A histidine, able both to hydrogen-bond and to offer a flat ring for packing, sits amid the helical binding site of a DUF2218 domain-containing protein from Chromohalobacter. This protein is our target, and its partner is a 91-residue minibinder.

Target sequence: MPVSHAVVPTTSGSRYINRLCKHWQHKLNVAHDEHQGRVEFDTGVCRLRAEPDALHLSLEAVDAEAREHLEHVVAVHLVRMASREDVDVAWRRDDA

Starting binder: ALERLRAIYRQLEEARRQLERLERQFRRGDLDRAELKRVEKRLIRLHRQAEAIIAEMRASGNATREEFRMLKRVRKALEDNWYMVFQMMEW

Backbone model:
């Protein structure tokens, strides 16, 4: 299954996990705590992990088109939730 | 690279006008979801083209000030258009 990763430098990862998961919890299957989040989309799964200076993202999707779509979904929502800082989500694809 | 970025920006402005029409439909409760899907596919293609230009600019290291300004405009337009799409898809 296609996988993508991103590491977003930020000290606010736990706040962003909370905001993203609360946004999706009424629409999708979501589990989260202060340090981790898991969001199940119809076509894939996004995992979030907050460390003191970084938010780690991973996406696993059913195919490459779904992966690309979910990359945009997650990145755009994260950018919106992080309105007070300039975050850049740079996906690295594991297509080995 | 500047001409290619400007062309992408113009197409993003066209897509934004399509999205604004779709947003009015969405508010009325009669969204044409097939048209929304076509705009989404257009955004995927435009985003891929922009990413290719960004990669070329990074590899060269020679981007002009005007190219950086246009790149920022393209990124902002992509973000805004994607957010409109996802709001109408209710994600």
């Amino acid at each position: 299954m296609p996988v993508s990763h991103a590491v977003v430098p930020t000290t606010s990862g736990s706040r962003y996990i909370n905001r993203l998961c609360k946004h999706w919890q009424h629409k999708l299957n979501v589990a989260h705590d202060e340090h981790q989040g898991r969001v199940e989309f119809d076509t894939g799964v996004c995992r979030l992990r907050a460390e003191p200076d970084a938010l780690h993202l991973s996406l696993e999707a059913v195919d490459a088109e779904a992966r690309e779509h979910l990359e945009h979904v997650v990145a755009v929502h994260l950018v919106r939730m992080a309105s007070r800082e300039d975050v850049d989500v740079a996906w690295r694809r594991d297509d080995a | 690279a500047l001409e290619r970025l400007r062309a992408i920006y113009r197409q993003l402005e066209e897509a934004r006008r399509q999205l604004e029409r779709l947003e009015r439909q969405f508010r009325r409760g009669d969204l044409d979801r097939a048209e929304l899907k076509r705009v989404e596919k257009r955004l995927i293609r435009l985003h891929r083209q922009a990413e290719a230009i960004i990669a070329e600019m990074r590899a060269s290291g020679n981007a002009t000030r005007e190219e950086f300004r246009m790149l920022k405009r393209v990124r902002k337009a992509l973000e805004d258009n994607w957010y409109m799409v996802f709001q109408m898809m209710e994600w």

That histidine is target H72. At the start, binder helix 2 sets H47 against it, while E40 hydrogen-bonds to target H69 and R48 forms a salt bridge with target E68. Binder helix 3 lays W82, Y83 and F86 across the surface around target V76, and the binder ends in a loop bearing W91.

All structures and binding effects here are computational predictions, not measurements. Each variant is compared with the parent sequence, meaning the best design so far.

Problem: Gain, loss or no change from R48→W in helix 2 together with E90→Y in the terminal loop?

Solution: A large predicted loss. Binder R48 pairs with target E68, whereas E90 only grazes target K27. Tryptophan cannot form that salt bridge, which may matter, but the variant has no reliably modelled position on the target, and neither replacement can be blamed alone.

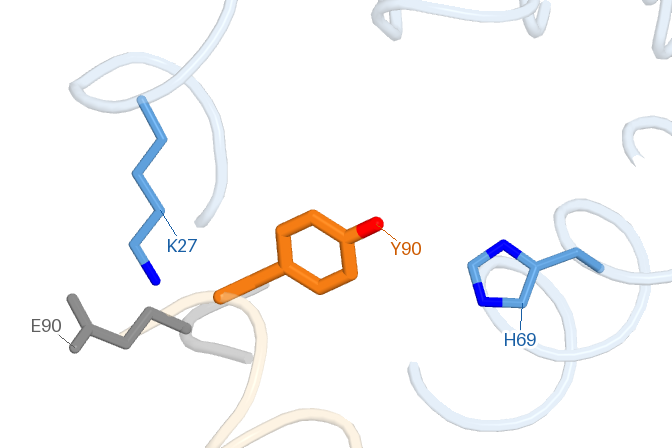
E90→Y near target K27 and H69, with the variant laid onto the earlier pose, the old side chain gray, the new one orange and target residues blue. Dashes in these pictures mark polar contacts in a single prediction; the description keeps to bonds found in a majority of the models.

Problem: Is the E40→D variant, altered in helix 2, worth synthesizing for tighter binding?

Solution: No, it is predicted to bind far worse. Binder E40 hydrogen-bonds to target H69, and aspartate keeps the charge on a side chain one carbon shorter. Reach may matter here, though without a dependable structure for this complex we cannot say whether the bond breaks.

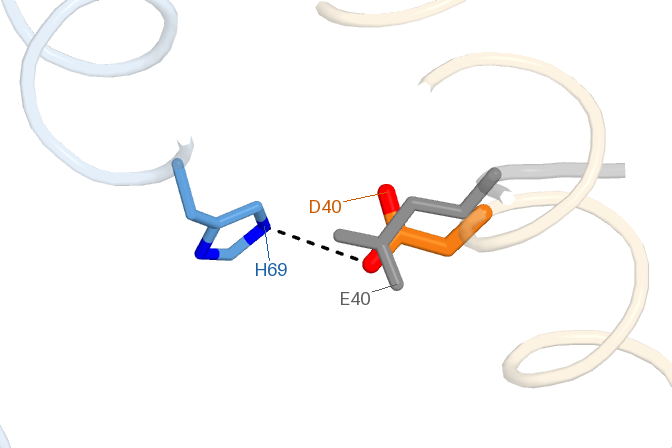
E40→D beside target H69.

Problem: Would W82→L, in helix 3, outcompete the parent sequence for the target?

Solution: Yes, by a wide predicted margin. Tryptophan rests on target H72 and V76, and leucine keeps the V76 contact. Elsewhere, binder I44 now meets target H72, binder Q87 hydrogen-bonds to target H77, and binder K76 no longer lies close to the like charge of target R80. The smaller side chain plausibly lets the helices settle better. L82 is carried forward.

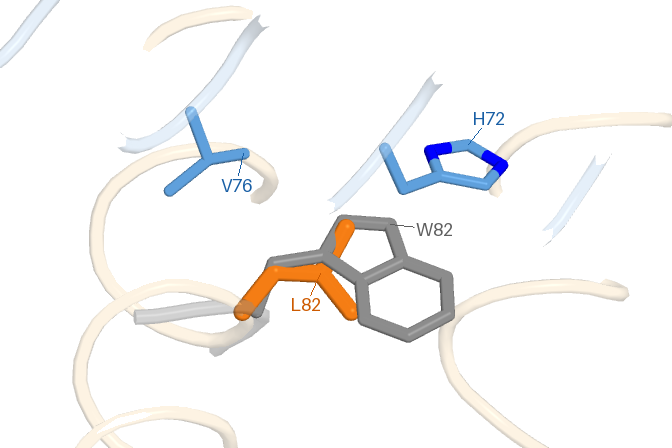
W82→L with target H72 and V76.

Problem: How do L82→Y and F86→Y, both in helix 3, affect binding strength?

Solution: Predicted strength falls sharply. Y82 touches target H72 as well as V76, much as tryptophan does. At binder position 86, tyrosine keeps target H72 and V73 but trades V76 and H77 for H69. Renewed bulk at 82 or the added hydroxyl at 86 could disturb the fit, and this pair cannot separate them.

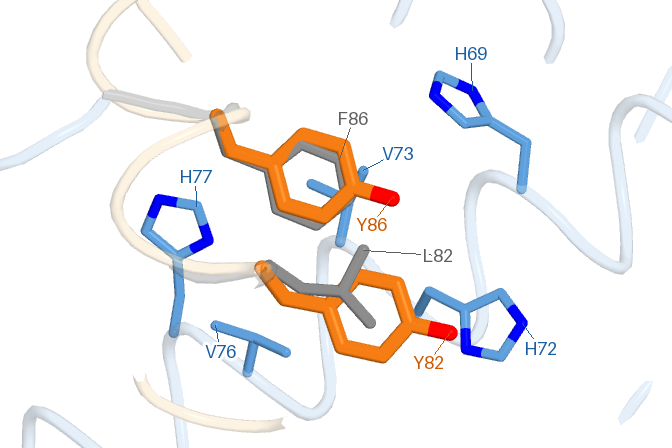
L82→Y and F86→Y among target H69, H72, V73, V76 and H77.

Problem: Does E79→K, in helix 3, hurt binding?

Solution: Yes, it hurts predicted binding. The glutamate only brushes target V76, V79 and R80, while lysine settles against V79. That closer contact does not explain a loss. A reasonable inference is that a positive charge is unwelcome near target R80.

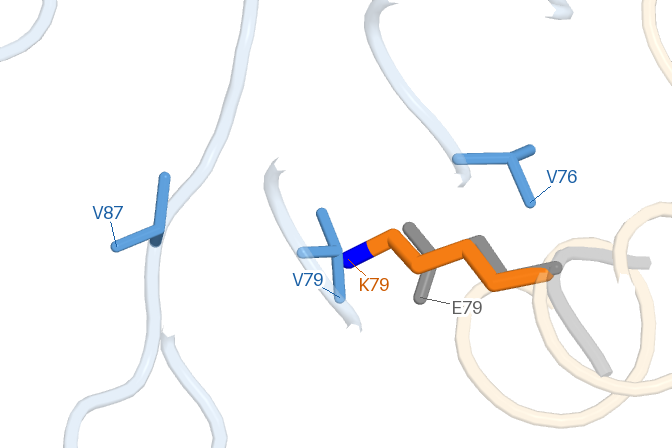
E79→K with target V76, V79 and V87.

Problem: Do E40→D and H47→R, together in helix 2, bring a gain, a loss or no change?

Solution: A predicted loss. Here D40 keeps the hydrogen bond to target H69. R47 lies against target H72, as the histidine does, and adds a hydrogen bond to it, while binder W91 picks up target V73. These contacts leave the decline unexplained, although both variants carrying D40 fare worse than their parents.

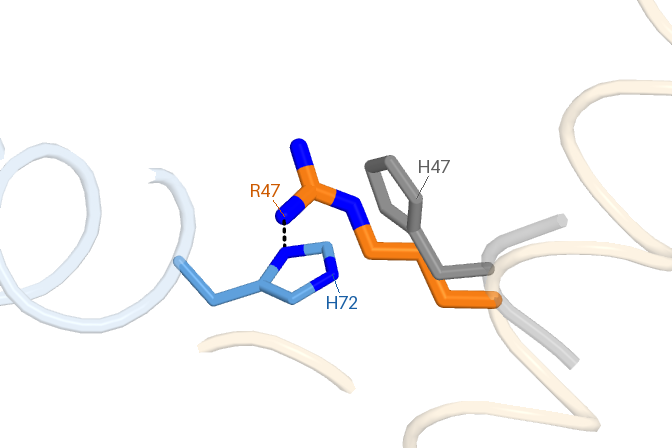
H47→R beside target H72.

Problem: Is a variant with F86→I in helix 3 and W91→Y in the terminal loop worth making?

Solution: No, it is expected to bind worse. Isoleucine retains phenylalanine's contacts with target H72, V73 and V76 but misses H77, and binder L82 loses target V76. Y91 keeps the backbone hydrogen bonds to target H23 and H77, adds K27 as a partner, and exchanges packing against target L28 for V73. Thinner coverage of the target helix may be the cost, but neither replacement is isolated.

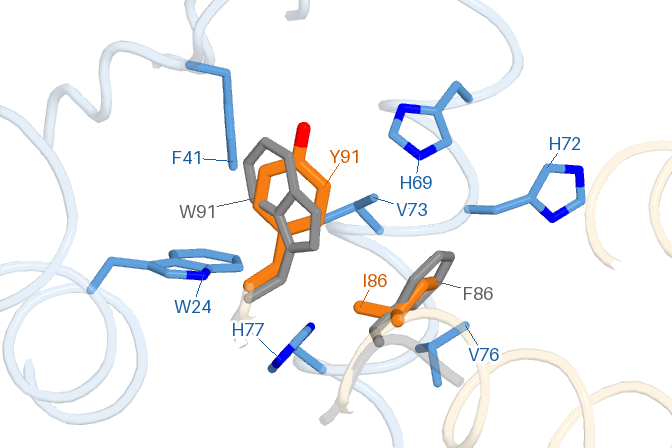
F86→I and W91→Y with target W24, F41, H69, H72, V73, V76 and H77.

Problem: Would Y83→T, in helix 3, win a competition with the parent sequence?

Solution: No, it is predicted to lose badly. Tyrosine spreads over target V76, H77 and R80, and with threonine no trustworthy bound arrangement emerges. A short, branched side chain probably cannot cover that surface, and threonine is also a relatively poor helix former.

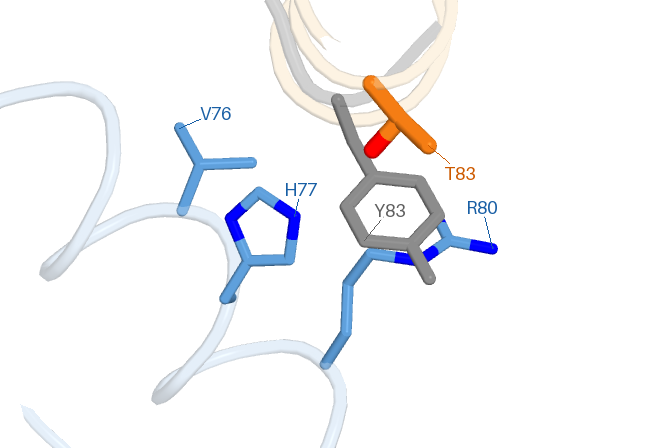
Y83→T with target V76, H77 and R80.

Problem: What is the impact of I44→Y, in helix 2, on binding strength?

Solution: Computed binding strength increases. Isoleucine meets only target H72, whereas tyrosine lies along target E68, H69 and H72 and hydrogen-bonds to H69. A broad ring with a polar tip seems well suited to this polar stretch of helix. Y44 joins L82 in the parent sequence.

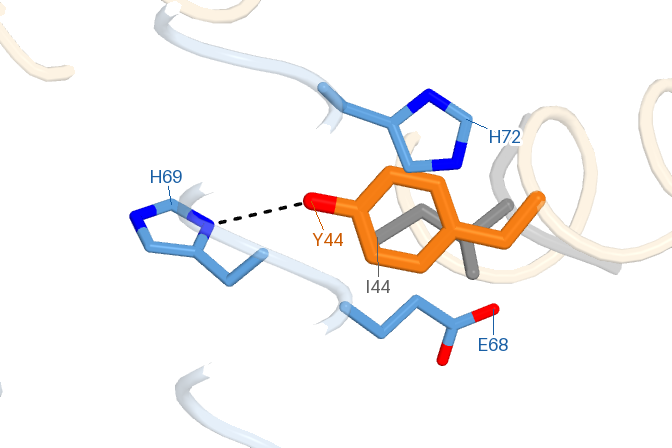
I44→Y with target E68, H69 and H72.

Problem: Does F86→A, in helix 3, harm binding?

Solution: Yes, the predicted harm is severe. Phenylalanine spans target H72, V73, V76 and H77, while alanine's methyl group scarcely reaches V76 and H77. Removing the ring probably leaves a hollow in the middle of the interface.

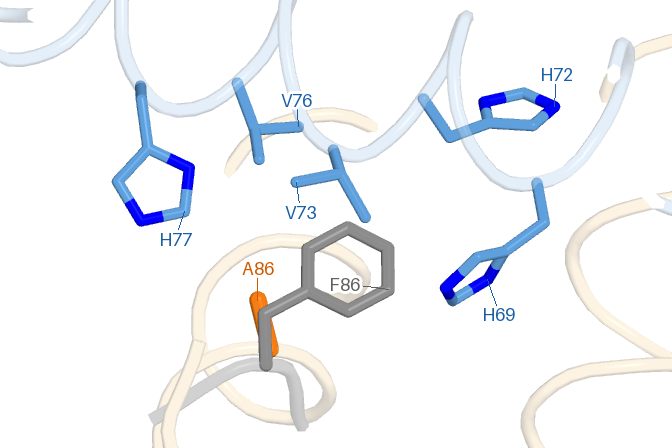
F86→A with target H69, H72, V73, V76 and H77.

Problem: Gain, loss or no change from F86→T at the same position?

Solution: A large computed loss. Threonine contacts target V73 and H77 but gives up H72 and V76. It is apparently too small to stand in for the ring, and its hydroxyl may be poorly matched to the target's valines.

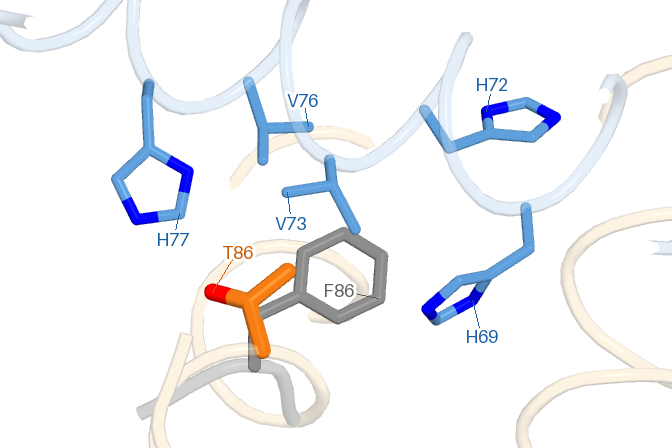
F86→T with target H69, H72, V73, V76 and H77.

Problem: Is F86→Y on its own worth synthesizing if we want tighter binding?

Solution: No, modelled binding is weaker. Tyrosine covers target H72, V73, V76 and H77 just as phenylalanine does, so the local contacts offer no explanation. Farther away, a salt bridge between binder R75 and target D88 disappears. The hydroxyl may be costly to bury, or it may nudge the helix.

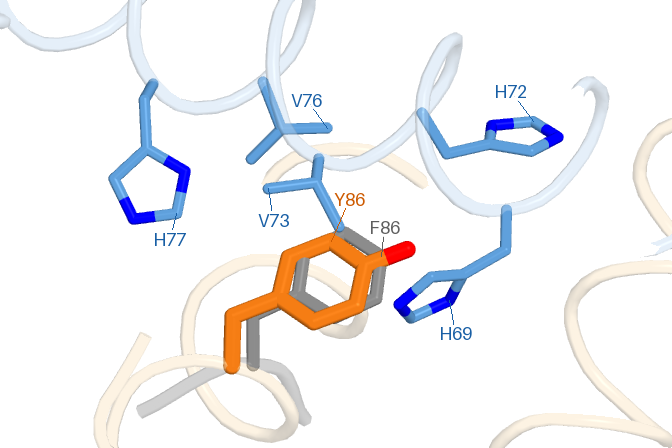
F86→Y with target H69, H72, V73, V76 and H77.

Problem: Would E79→N in helix 3, combined with W91→L in the terminal loop, outcompete the parent sequence?

Solution: Yes, the prediction favors it strongly. N79 rests on target V79, as E79 does in the current parent. W91 lies against target L28 and F41, with backbone hydrogen bonds to target H23 and K27. L91 instead lies against target F41 and V73, its backbone bonding to H23 and H77. Leucine may fit this hydrophobic patch more neatly, but the credit belongs to the pair, and both replacements are carried forward.

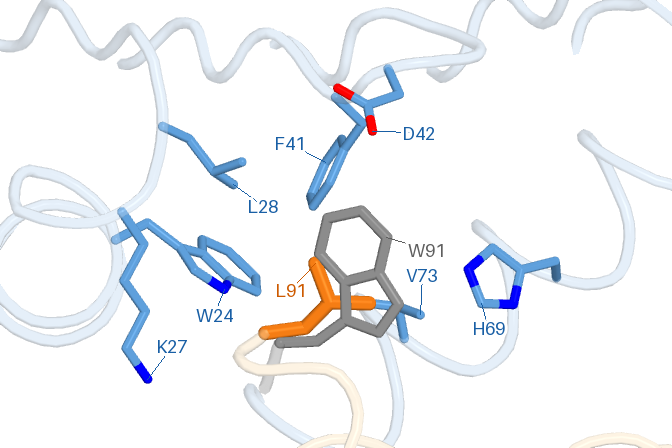
W91→L with nearby target residues, including K27, L28, F41 and V73.

Problem: What does L91→H, at the binder's end, do to binding strength?

Solution: Predicted strength decreases. Histidine makes no lasting contact, giving up both the packing against target F41 and V73 and the backbone bonds to target H23 and H77. A new salt bridge from binder E90 to target K27 does not compensate. This suggests that a hydrophobic side chain helps hold the backbone where it can bond.

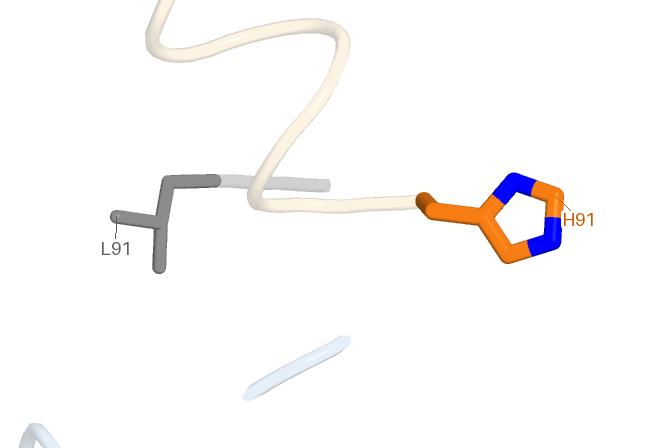
L91→H, with the old binder laid onto the new pose and no target residue close enough to draw.

Problem: Does Y83→W, in helix 3, hurt binding?

Solution: No, predicted binding is essentially unchanged. Either ring covers target V76, H77 and R80. Taken with the threonine result, this suggests that a broad aromatic face matters more than the particular ring. The parent sequence keeps Y83.

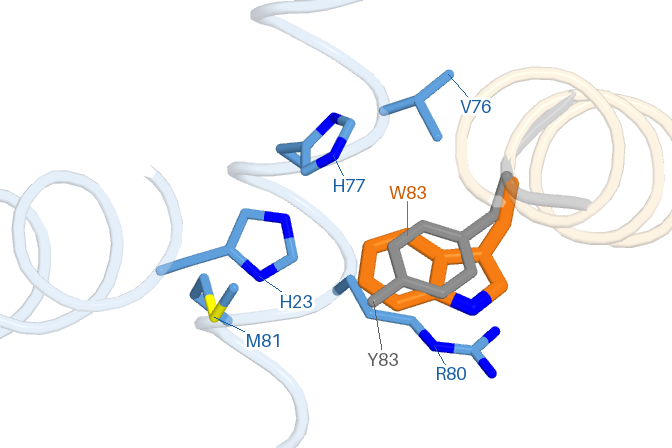
Y83→W with target H23, V76, H77, R80 and M81.

Problem: Should we expect a gain, a loss or no change from K37→Q in helix 2?

Solution: No appreciable change is predicted. Lysine only skims target E65, and glutamine finds no consistent partner, so there seems little to lose at this edge of the interface. K37 stays.

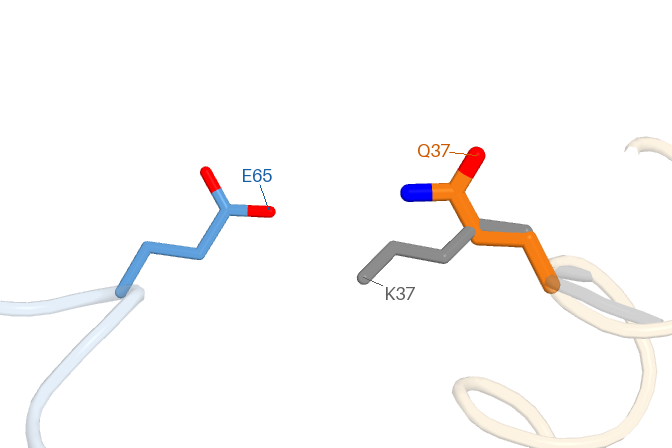
K37→Q near target E65.

Problem: Is Q87→K, in helix 3, worth making for a tighter complex?

Solution: Probably not, since computed binding looks about the same. Glutamine hydrogen-bonds to target H77, while lysine has no stable contact. The bond apparently adds little, perhaps because water can serve as an alternative partner. Q87 is retained.

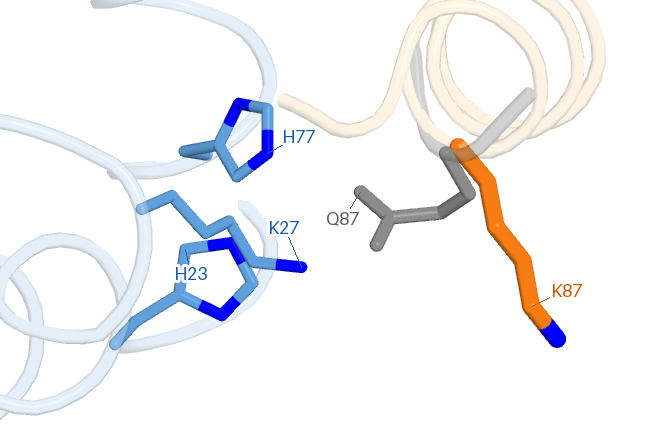
Q87→K with target H23, K27 and H77.

Problem: Would K41→V, in helix 2, outcompete the parent sequence?

Solution: Plausibly not, as the two are predicted to be evenly matched. Valine gives up lysine's salt bridge with target E65 and makes no regular contact in its place. Salt bridges at the rim of an interface often contribute little, because water already stabilizes the separate charges, and that may apply here. K41 remains.

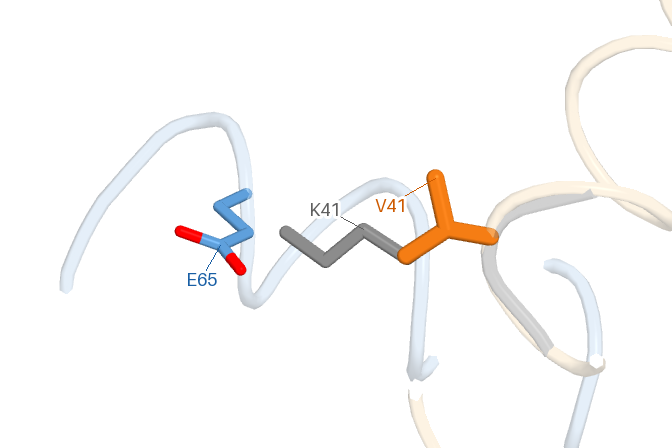
K41→V beside target E65.

The best design overall therefore carries I44→Y, E79→N, W82→L and W91→L. Its interface is confidently modelled, and it is predicted to bind far better than the starting binder.

Final sequence: ALERLRAIYRQLEEARRQLERLERQFRRGDLDRAELKRVEKRLYRLHRQAEAIIAEMRASGNATREEFRMLKRVRKALNDNLYMVFQMMEL

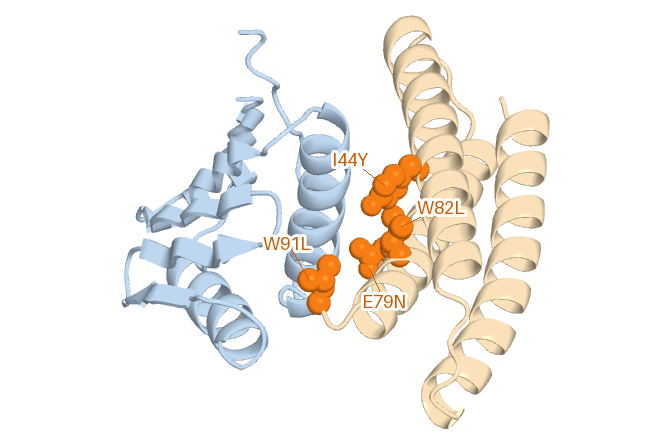
The whole final complex, with the target pale blue, the binder pale orange and side chains that differ from the start as orange spheres.

So what does this target want from a binder? The predictions favor a hydrophobic center on binder helix 3, with each side chain sized to its place. Position 86 does best with phenylalanine across target H72, V73, V76 and H77. Position 83 takes a broad aromatic, tyrosine or tryptophan, over target V76, H77 and R80, while position 82 prefers the smaller leucine. At position 91, leucine, favored in company with N79, rests against target F41 and V73 while its backbone bonds to target H23 and H77.

Along binder helix 2, the predictions favor tyrosine at 44 and glutamate at 40, both hydrogen-bonding to target H69. The best design also keeps salt bridges from binder R48 to target E68 and from binder D80 to target R80, though neither is tested alone. Binder positions 37, 41 and 87 tolerate the replacements tried. The predictions argue against small side chains at 83 or 86, a hydroxyl at 86, a bulky ring at 82, a shortened acid at 40, histidine at 91, and lysine at 79 near the target's positively charged R80.